# Side-chain chemistry at a minibinder interface with a pentapeptide repeat protein

How can a helix settle against a protein surface where a methionine and stretches of backbone lie among acidic and basic side chains? Covering nonpolar atoms is generally favorable, but each charge taken out of water needs a partner in return. That is the problem posed by this site on a pentapeptide repeat-containing protein from Eubacteriales, and the binder facing it is a 67-residue, two-helix minibinder. All structures and effects described here come from computation, and none from experiment.

Target sequence: MAVKLLSPKLPAGLEPVGDFAARAAALRWEEEPLSAALVEHAVLVGADLSGWALEGVRFQSCRLLECECSRWELSDVVFQNCDLSGSRFSEGMWDRVLLEDCRALGAGLSRCGFQHVQFLGCKLSDANCAGQRVKYALWKDCALSRADFSSSRWHRVALENCDLTGARLFQTPLSGVDLTSCCLDGLVLSQAGSELQGAVVDRWQASELAKRLGLVVRDS

Starting binder sequence: GMTEEEKQNLRERLQFKIRFHKGKLARLKGQLANAKKSEGALRAQLRFLIAKVAQKIKNLQAELAAV

Backbone model:
């Protein structure tokens, strides 16, 4: 039986966090997760929050800019209308996570494990998503220009209406991925383009990709 | 009670987490093996992280067995 993409399951009651920086420092010192919490309008710049677990948390209209958030263990987490630009989430394990209407320009997401992760309406240009292991993910209505998806392993990943202009997919197999709704201008692949084996493209996209291999495409 | 579909989804999610952390453990052990004896602080940090990741895997395996 096919497994459907799962959304975060937030607890019915979320405790508002009045001072996220102070709460994070205390919990991280005690090696405790943030659980069943609502974080609204928090602003952190350049904070070190590495090595932490968050369970059943909603971030609403928060700004985590240039923060160190590596090795985050996320379960049932929602980011809504947040700015995460320049923050590093490297080597994280994300399980049932949703980012909706978020900005994460140049964010570091390298070597993450994603399962059941959704990016909806996100601005992720120049994001580093290299070396990921992904199972069940959706990128929809996202700006992903120049994003780096190199050296990743994807299973059941969908890209819908995304701008992938100049994105790097070097050594990331795309078999079964439907790219027909995406902008693929300047896509960076291996020399042979083997990543495209089994990918779905439309005729215009196929023509443009063939030109990169030196074919002369004629209308008749 | 969880349905069988919910149990199977949970098993698959736990298995994915276990595989991810096992990969991380292997990378950390490789880094420790390549660290010079003169890099005592780095070696101590790697041993600490290896222990934490190994315990995470053990906890996940126990959780999987209980599903």

Each trial makes one or more substitutions in the template, meaning the best design so far, and is compared with it.

## Helix 1 along the target's strands and loops

Trial 1, Asn9→Phe, is predicted to be neutral. The binder's Asn9, early in helix 1, only grazes target Leu6, whereas the phenyl ring lies against target Leu6, His116 and Tyr136. The binder also shifts: its Glu12 gains a salt bridge to target Lys135 and a hydrogen bond to Tyr136, while its Arg13 and Phe16 lose contact with target Gln115 and Lys135, respectively. These gains and losses may cancel. The starting design remains the template.

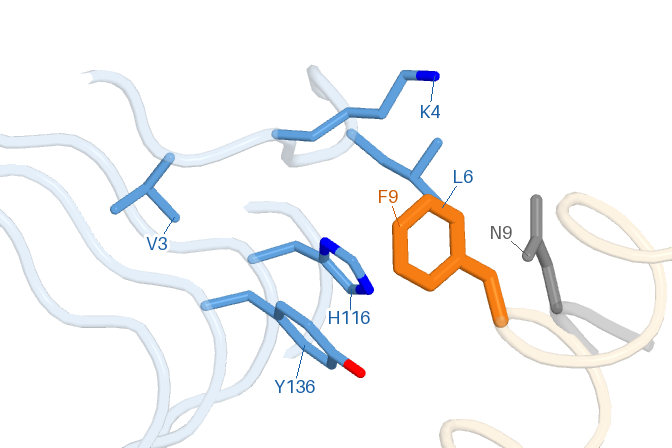
Asn9→Phe beside target Val3, Lys4, Leu6, His116 and Tyr136, with the old side chain in gray, the new one in orange and target residues in blue. In every panel, a dashed line is a polar contact in that particular model; the description keeps to bonds found in a majority of the models.

In trial 2, Asn9→Phe + Leu28→Tyr outperforms the template in silico. Phe9 finds the same partners as before, and the binder again shifts. Near the other end of helix 1, Leu28 has no lasting contact, but the tyrosine that replaces it hydrogen-bonds to Glu31 in a target loop. A phenolic hydroxyl is a good donor for a carboxylate. Since Phe9 alone is neutral, Tyr28 appears to make the difference here, though it may depend on having Phe9 alongside it. Both substitutions enter the template.

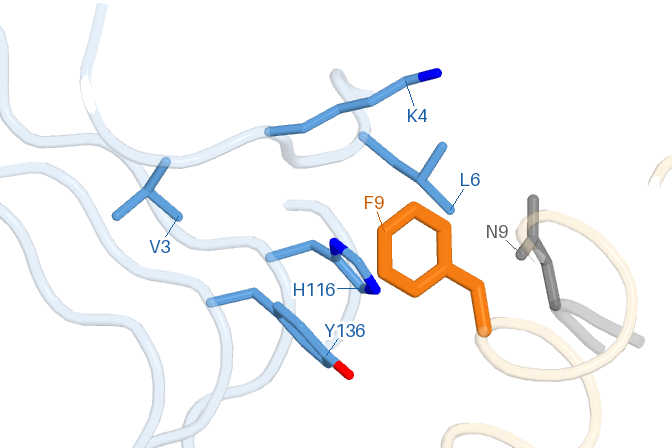
The Asn9→Phe substitution of trial 2, with target Val3, Lys4, Leu6, His116 and Tyr136.

Predicted affinity falls sharply in trial 3, Phe20→Ile + Tyr28→Phe. In the template, the binder's Phe20 rests on target Glu73 and Met93, and its Tyr28 bonds to target Glu31. The variant cannot be placed reliably on the target, so its contacts are unknown. Isoleucine replaces a flat ring with a shorter, branched group, and phenylalanine lacks tyrosine's hydroxyl, but this pair cannot separate the two effects. Neither is kept.

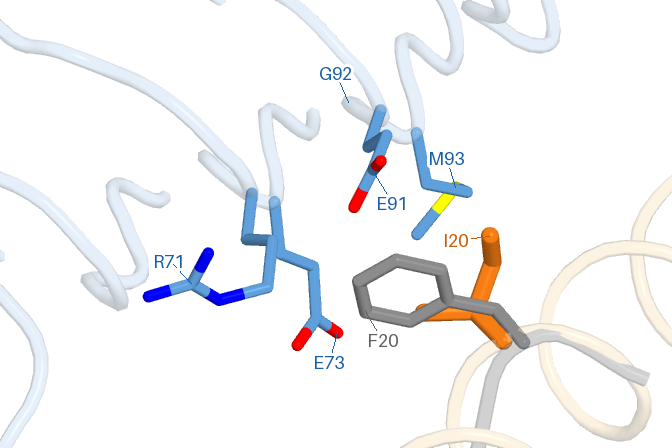
Phe20→Ile, with the variant laid onto the template's pose near target Arg71, Glu73, Glu91, Gly92 and Met93.

## Helix 2 and the edges of the site

Trial 4, Glu63→Gln, leaves predicted affinity about where it was. Position 63 lies near the end of helix 2, and neither side chain makes a persistent contact with the target. Removing a charge here seems to matter little, and the template keeps Glu63.

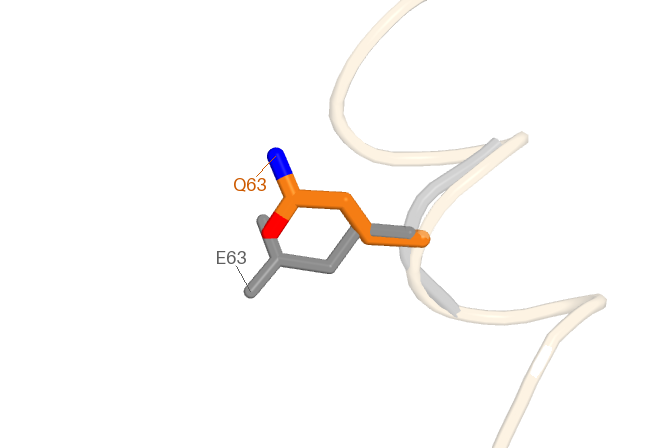
Glu63→Gln, with no target residue close enough to be drawn.

Phe9→Asn + Leu49→Met, trial 5, performs on a par with the template in silico. Asn9 gives up the ring's packing against target Leu6, His116 and Tyr136 and hydrogen-bonds to target Lys4. On helix 2, Leu49 touches target Glu31, whereas Met49 touches Arg71. As the binder shifts, its Glu5 and Glu12 lose their salt bridges to target Lys4 and Lys135, but its Phe16 gains packing on target Arg133 and Lys135. One set of contacts apparently stands in for another. The template retains Phe9 and Leu49.

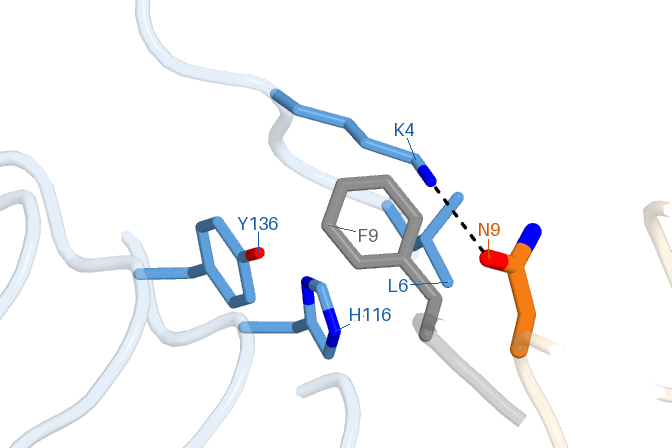
Phe9→Asn among target Lys4, Leu6, His116 and Tyr136.

## Rings and charges on helix 1

Trial 6, Phe16→Ser, is predicted to be strongly deleterious. The binder's Phe16, midway along helix 1, covers the target strand segments Met93 to Asp95 and Gly113 to Gln115. With serine, no dependable bound arrangement emerges. Because glycine has no side chain, target Gly113 probably leaves room for a broad ring to lie close to the backbone, a space that a small polar group cannot fill. Phe16 stays.

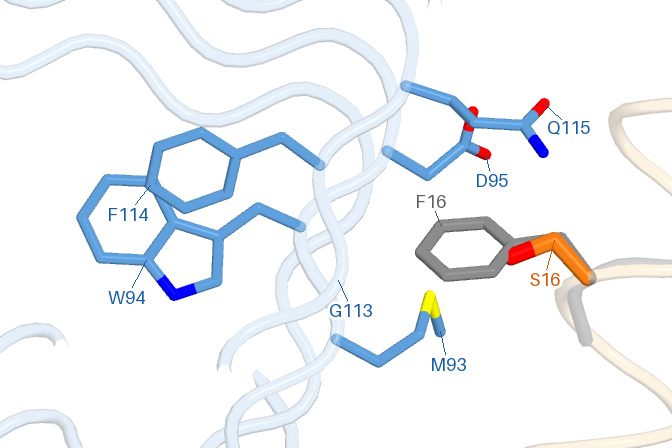
Phe16→Ser, with the variant laid onto the template's pose beside target Met93, Trp94, Asp95, Gly113, Phe114 and Gln115.

With His21→Lys in trial 7, the design is predicted to bind more tightly. His21 hydrogen-bonds to Glu73 on a target strand, and lysine turns this into a salt bridge. Lysine is longer and reliably positive, whereas histidine is mostly uncharged at neutral pH, so it is plausibly the better partner for a carboxylate. The binder's Lys24 now pairs with Glu73 too, its Phe20 reaches target Gly92, and its Gln45 bonds to the backbone of target Trp29. Lys21 is carried forward.

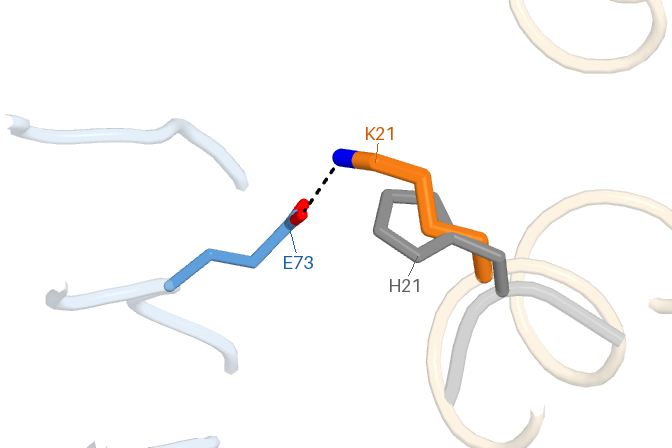
His21→Lys next to target Glu73.

Trial 8, Phe9→Arg, underperforms in silico by a wide margin. The ring that lies on target Leu6, His116 and Tyr136 is gone, and the modelled complex is too uncertain to assign new contacts. Loss of the ring is unlikely to be the whole reason, since asparagine is tolerated here. More likely, a long cationic side chain is poorly suited to a partly nonpolar patch near target Lys4. The template is unchanged.

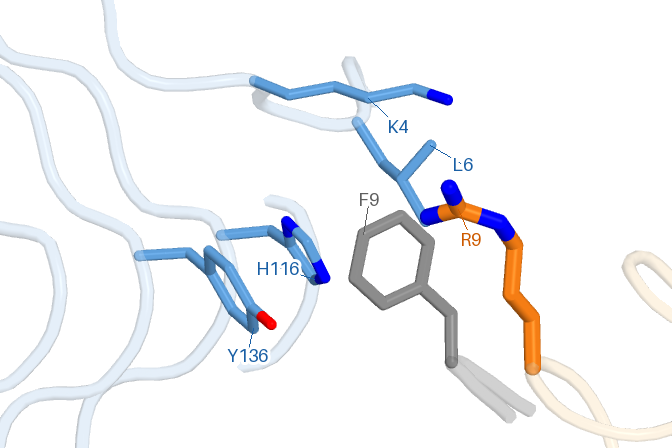
Phe9→Arg with target Lys4, Leu6, His116 and Tyr136.

In trial 9, Arg19→Asp, predicted affinity rises substantially. Neither side chain at this helix 1 position is in steady contact with the target. Elsewhere, the binder's Lys52 gains packing on target Glu32 and its Arg13 loses packing on target Asp95, which hardly explains so large an effect. Longer-range electrostatics may contribute: Arg19 lies near the similarly charged target Lys135 in the starting design, although that close approach disappears in trial 2. Asp19 joins the template.

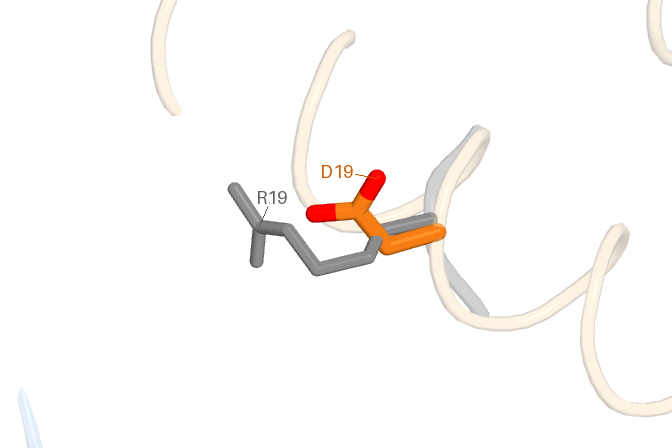
Arg19→Asp, with no target residue near enough to appear.

## The Trp29 region and the strand face

Trial 10, Gln45→His, has little effect on predicted binding. The binder's Gln45, on helix 2, leans against Trp29 in a target helix and hydrogen-bonds to its backbone. Histidine does both as well, so its ring seems an even exchange for the amide. Gln45 is retained.

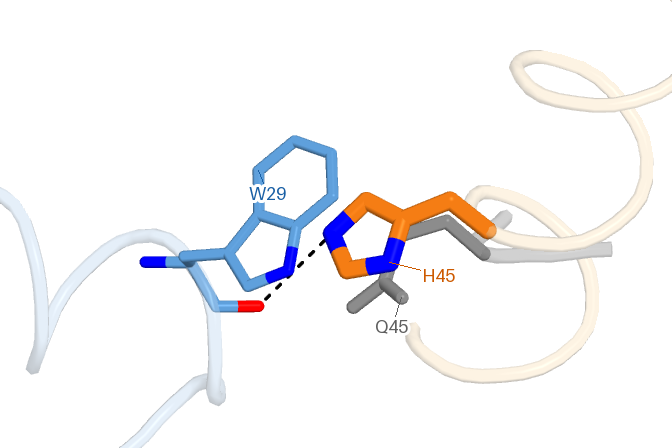
Gln45→His beside target Trp29.

The Arg13→Leu variant of trial 11 is predicted to bind much more weakly. From helix 1, Arg13 forms a salt bridge with target Asp95 and lies along target Arg96 and His116. Leucine merely touches Asp95, putting hydrocarbon beside a carboxylate that previously had a countercharge there. The salt bridge appears to be worth more than any relief from repulsion by Arg96, and a new ion pair between binder Lys56 and target Glu31 does not make up the loss. Arg13 stays.

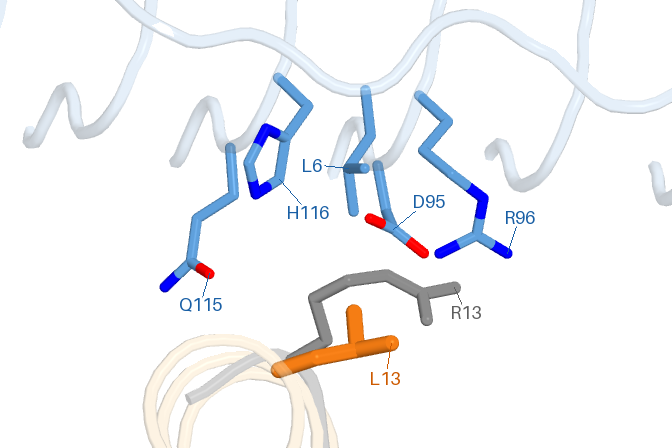
Arg13→Leu with target Leu6, Asp95, Arg96, Gln115 and His116.

Trial 12, Phe20→Leu, brings a steep fall in predicted affinity. In this template the binder's Phe20 sits against target Arg71, Glu73 and Met93, while the leucine variant has no trustworthy placement. Leucine is also hydrophobic, so the size and flatness of the ring probably matter. This suggests that losing Phe20 could be enough to account for trial 3. The template keeps the ring.

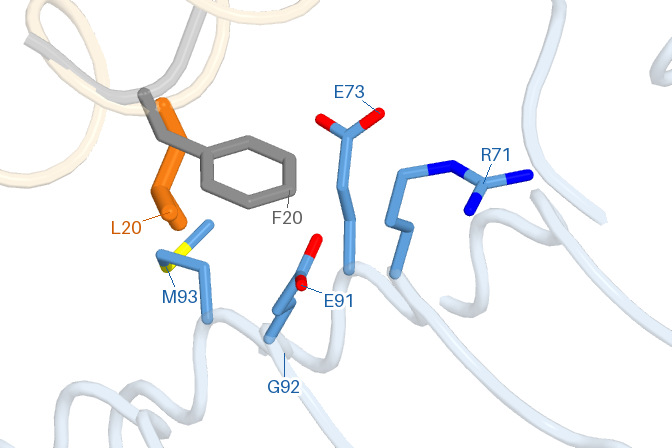
Phe20→Leu, with the variant laid onto the template's pose near target Arg71, Glu73, Glu91, Gly92 and Met93.

## The target segment from Trp29 to Glu32

Gln45→Tyr, trial 13, is predicted to be neutral. Like glutamine and histidine, tyrosine contacts target Trp29 and hydrogen-bonds to its backbone. The binder's Arg27 and Leu49 lose their packing on target Arg71 and Glu31, respectively, at no evident net cost. Position 45 seems to accept hydrogen-bonding side chains of quite different sizes, and the template is left as it is.

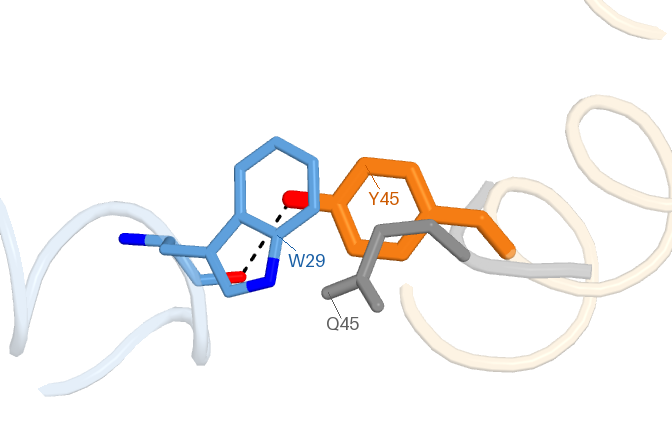
Gln45→Tyr beside target Trp29.

In trial 14, Lys52→Arg + Lys56→His roughly matches the template in silico. Both positions are on helix 2, facing a run of target glutamates. Arg52 reproduces what lysine does, bonding to the backbone of Glu30, lying against Glu31 and Glu32, and pairing with the charge of Glu32. His56 keeps the hydrogen bond to the Glu31 backbone but lacks Lys56's salt bridge to Glu32. That bridge may be dispensable while position 52 supplies a positive charge. Both lysines remain.

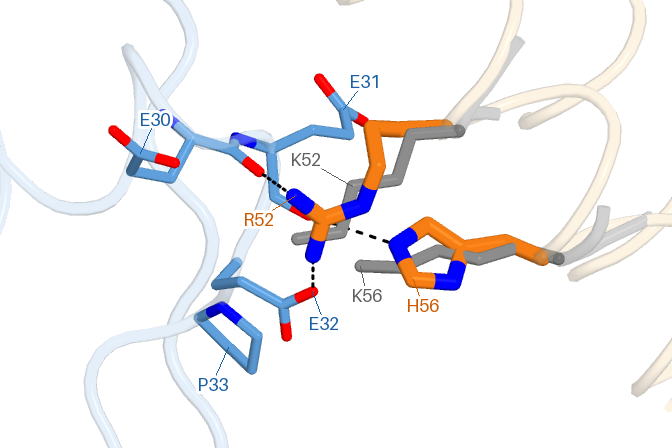
Lys52→Arg + Lys56→His with target Glu30, Glu31, Glu32 and Pro33.

Predicted affinity holds about steady with Tyr28→Ile in trial 15. Isoleucine cannot make the hydrogen bond to target Glu31 and finds no other lasting contact. The binder's Lys24 and Leu49 also stop packing against Glu31, and its Phe20 against target Arg71. Given trial 2, the value of Tyr28 seems to depend on context, perhaps shrinking once Lys21 and Asp19 are present. Tyr28 stays in the template.

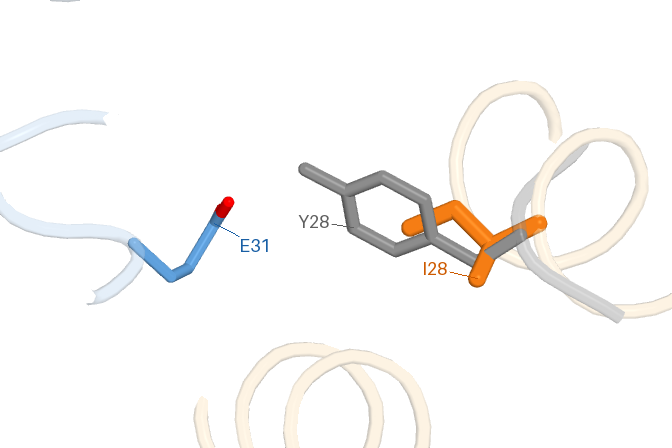
Tyr28→Ile near target Glu31.

## The middle of helix 1 and the surface around Met93

Trial 16, Phe20→Asn + Gln45→Trp, is predicted to be highly deleterious. Where Phe20 presses on target Arg71, Glu73 and Met93, asparagine only brushes Arg71, Glu73 and Glu91. Trp45 lies against target Trp29 and Glu30 but lacks glutamine's backbone hydrogen bond. The binder shifts, and its Glu5 and Phe9 come away from target Lys4 and Leu6. Trial 12 makes the missing phenyl ring the likelier cause, although tryptophan is not tested alone. Neither substitution is adopted.

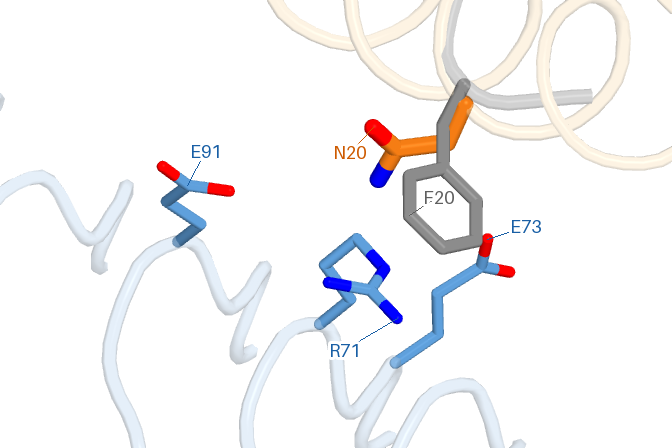
Phe20→Asn, with the old binder laid onto the new pose beside target Arg71, Glu73 and Glu91.

Phe16→Glu, trial 17, underperforms the template in silico. Of the strand surface under the ring, glutamate touches only target Gln115. It forms a salt bridge with target Lys135, but the binder's Glu12 loses its own bridge to that lysine. The variant thus seems to give up broad packing while merely exchanging one ion pair for another, and it is not carried forward.

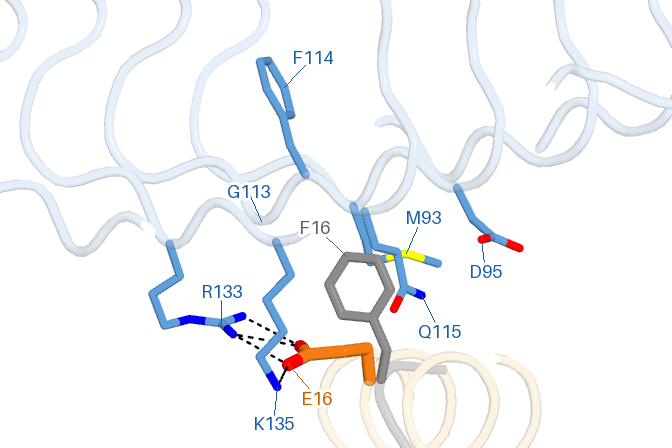
Phe16→Glu with target Met93, Asp95, Gly113, Phe114, Gln115, Arg133 and Lys135.

In trial 18, the Phe16→Val variant is predicted to bind far more weakly. Valine still touches target Met93 and Gln115 but no longer reaches Trp94, Asp95, Gly113 or Phe114. The binder's Glu12 also loses its salt bridge to target Lys135 and its packing on Tyr136. Together with serine and glutamate, this suggests that position 16 needs breadth as well as nonpolar character; glutamate may lose less because it can pair with Lys135. Phe16 is retained.

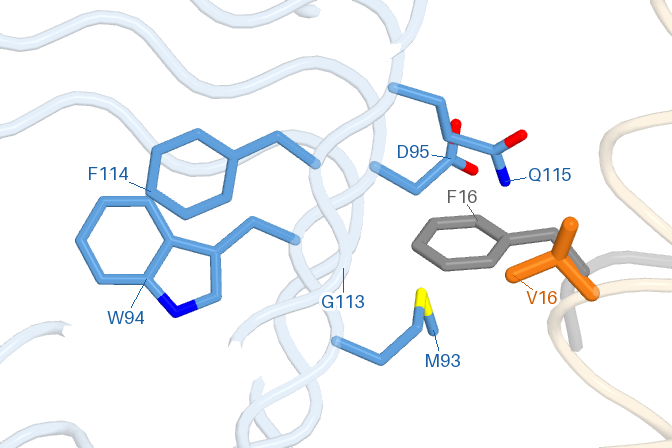
Phe16→Val with target Met93, Trp94, Asp95, Gly113, Phe114 and Gln115.

## The whole interface

The best design in the series is the template from trial 9, which carries Asn9→Phe + Arg19→Asp + His21→Lys + Leu28→Tyr. It far outperforms the starting design in silico, and its interface is modelled with confidence.

Final binder sequence: GMTEEEKQFLRERLQFKIDFKKGKLARYKGQLANAKKSEGALRAQLRFLIAKVAQKIKNLQAELAAV

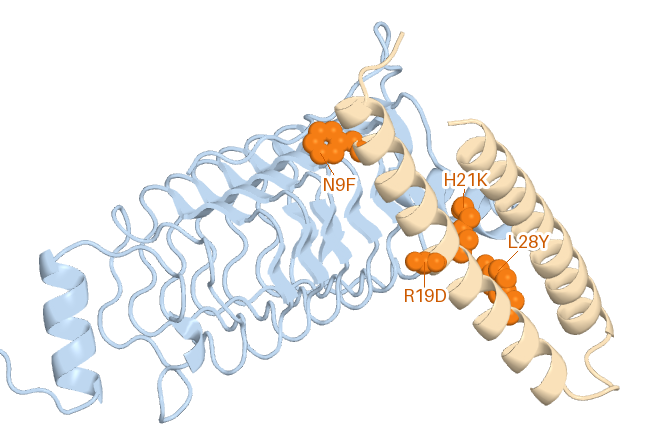
The whole final complex, with the target in pale blue, the binder in pale orange and the side chains that differ from the start as orange spheres.

The predictions favor a binder whose first helix lays two aromatic rings, Phe16 and Phe20, on the strand surface around target Met93. Beside the rings, they favor positive side chains matched to the target's carboxylates: Arg13 for Asp95 and Lys21 for Glu73. Aspartate is strongly preferred to arginine at binder position 19, although it makes no steady contact.

The periphery allows more choice. Binder position 9 accepts phenylalanine or asparagine, and position 45 accepts glutamine, histidine or tyrosine, each bonded to the backbone of target Trp29. Lysine or arginine at position 52 can pair with target Glu32, and tyrosine at position 28 appears helpful in one template but replaceable in a later one. The changes to avoid, on these predictions, are smaller nonaromatic side chains at binder positions 16 and 20, even hydrophobic ones, a nonpolar replacement such as leucine for Arg13, and arginine at position 9.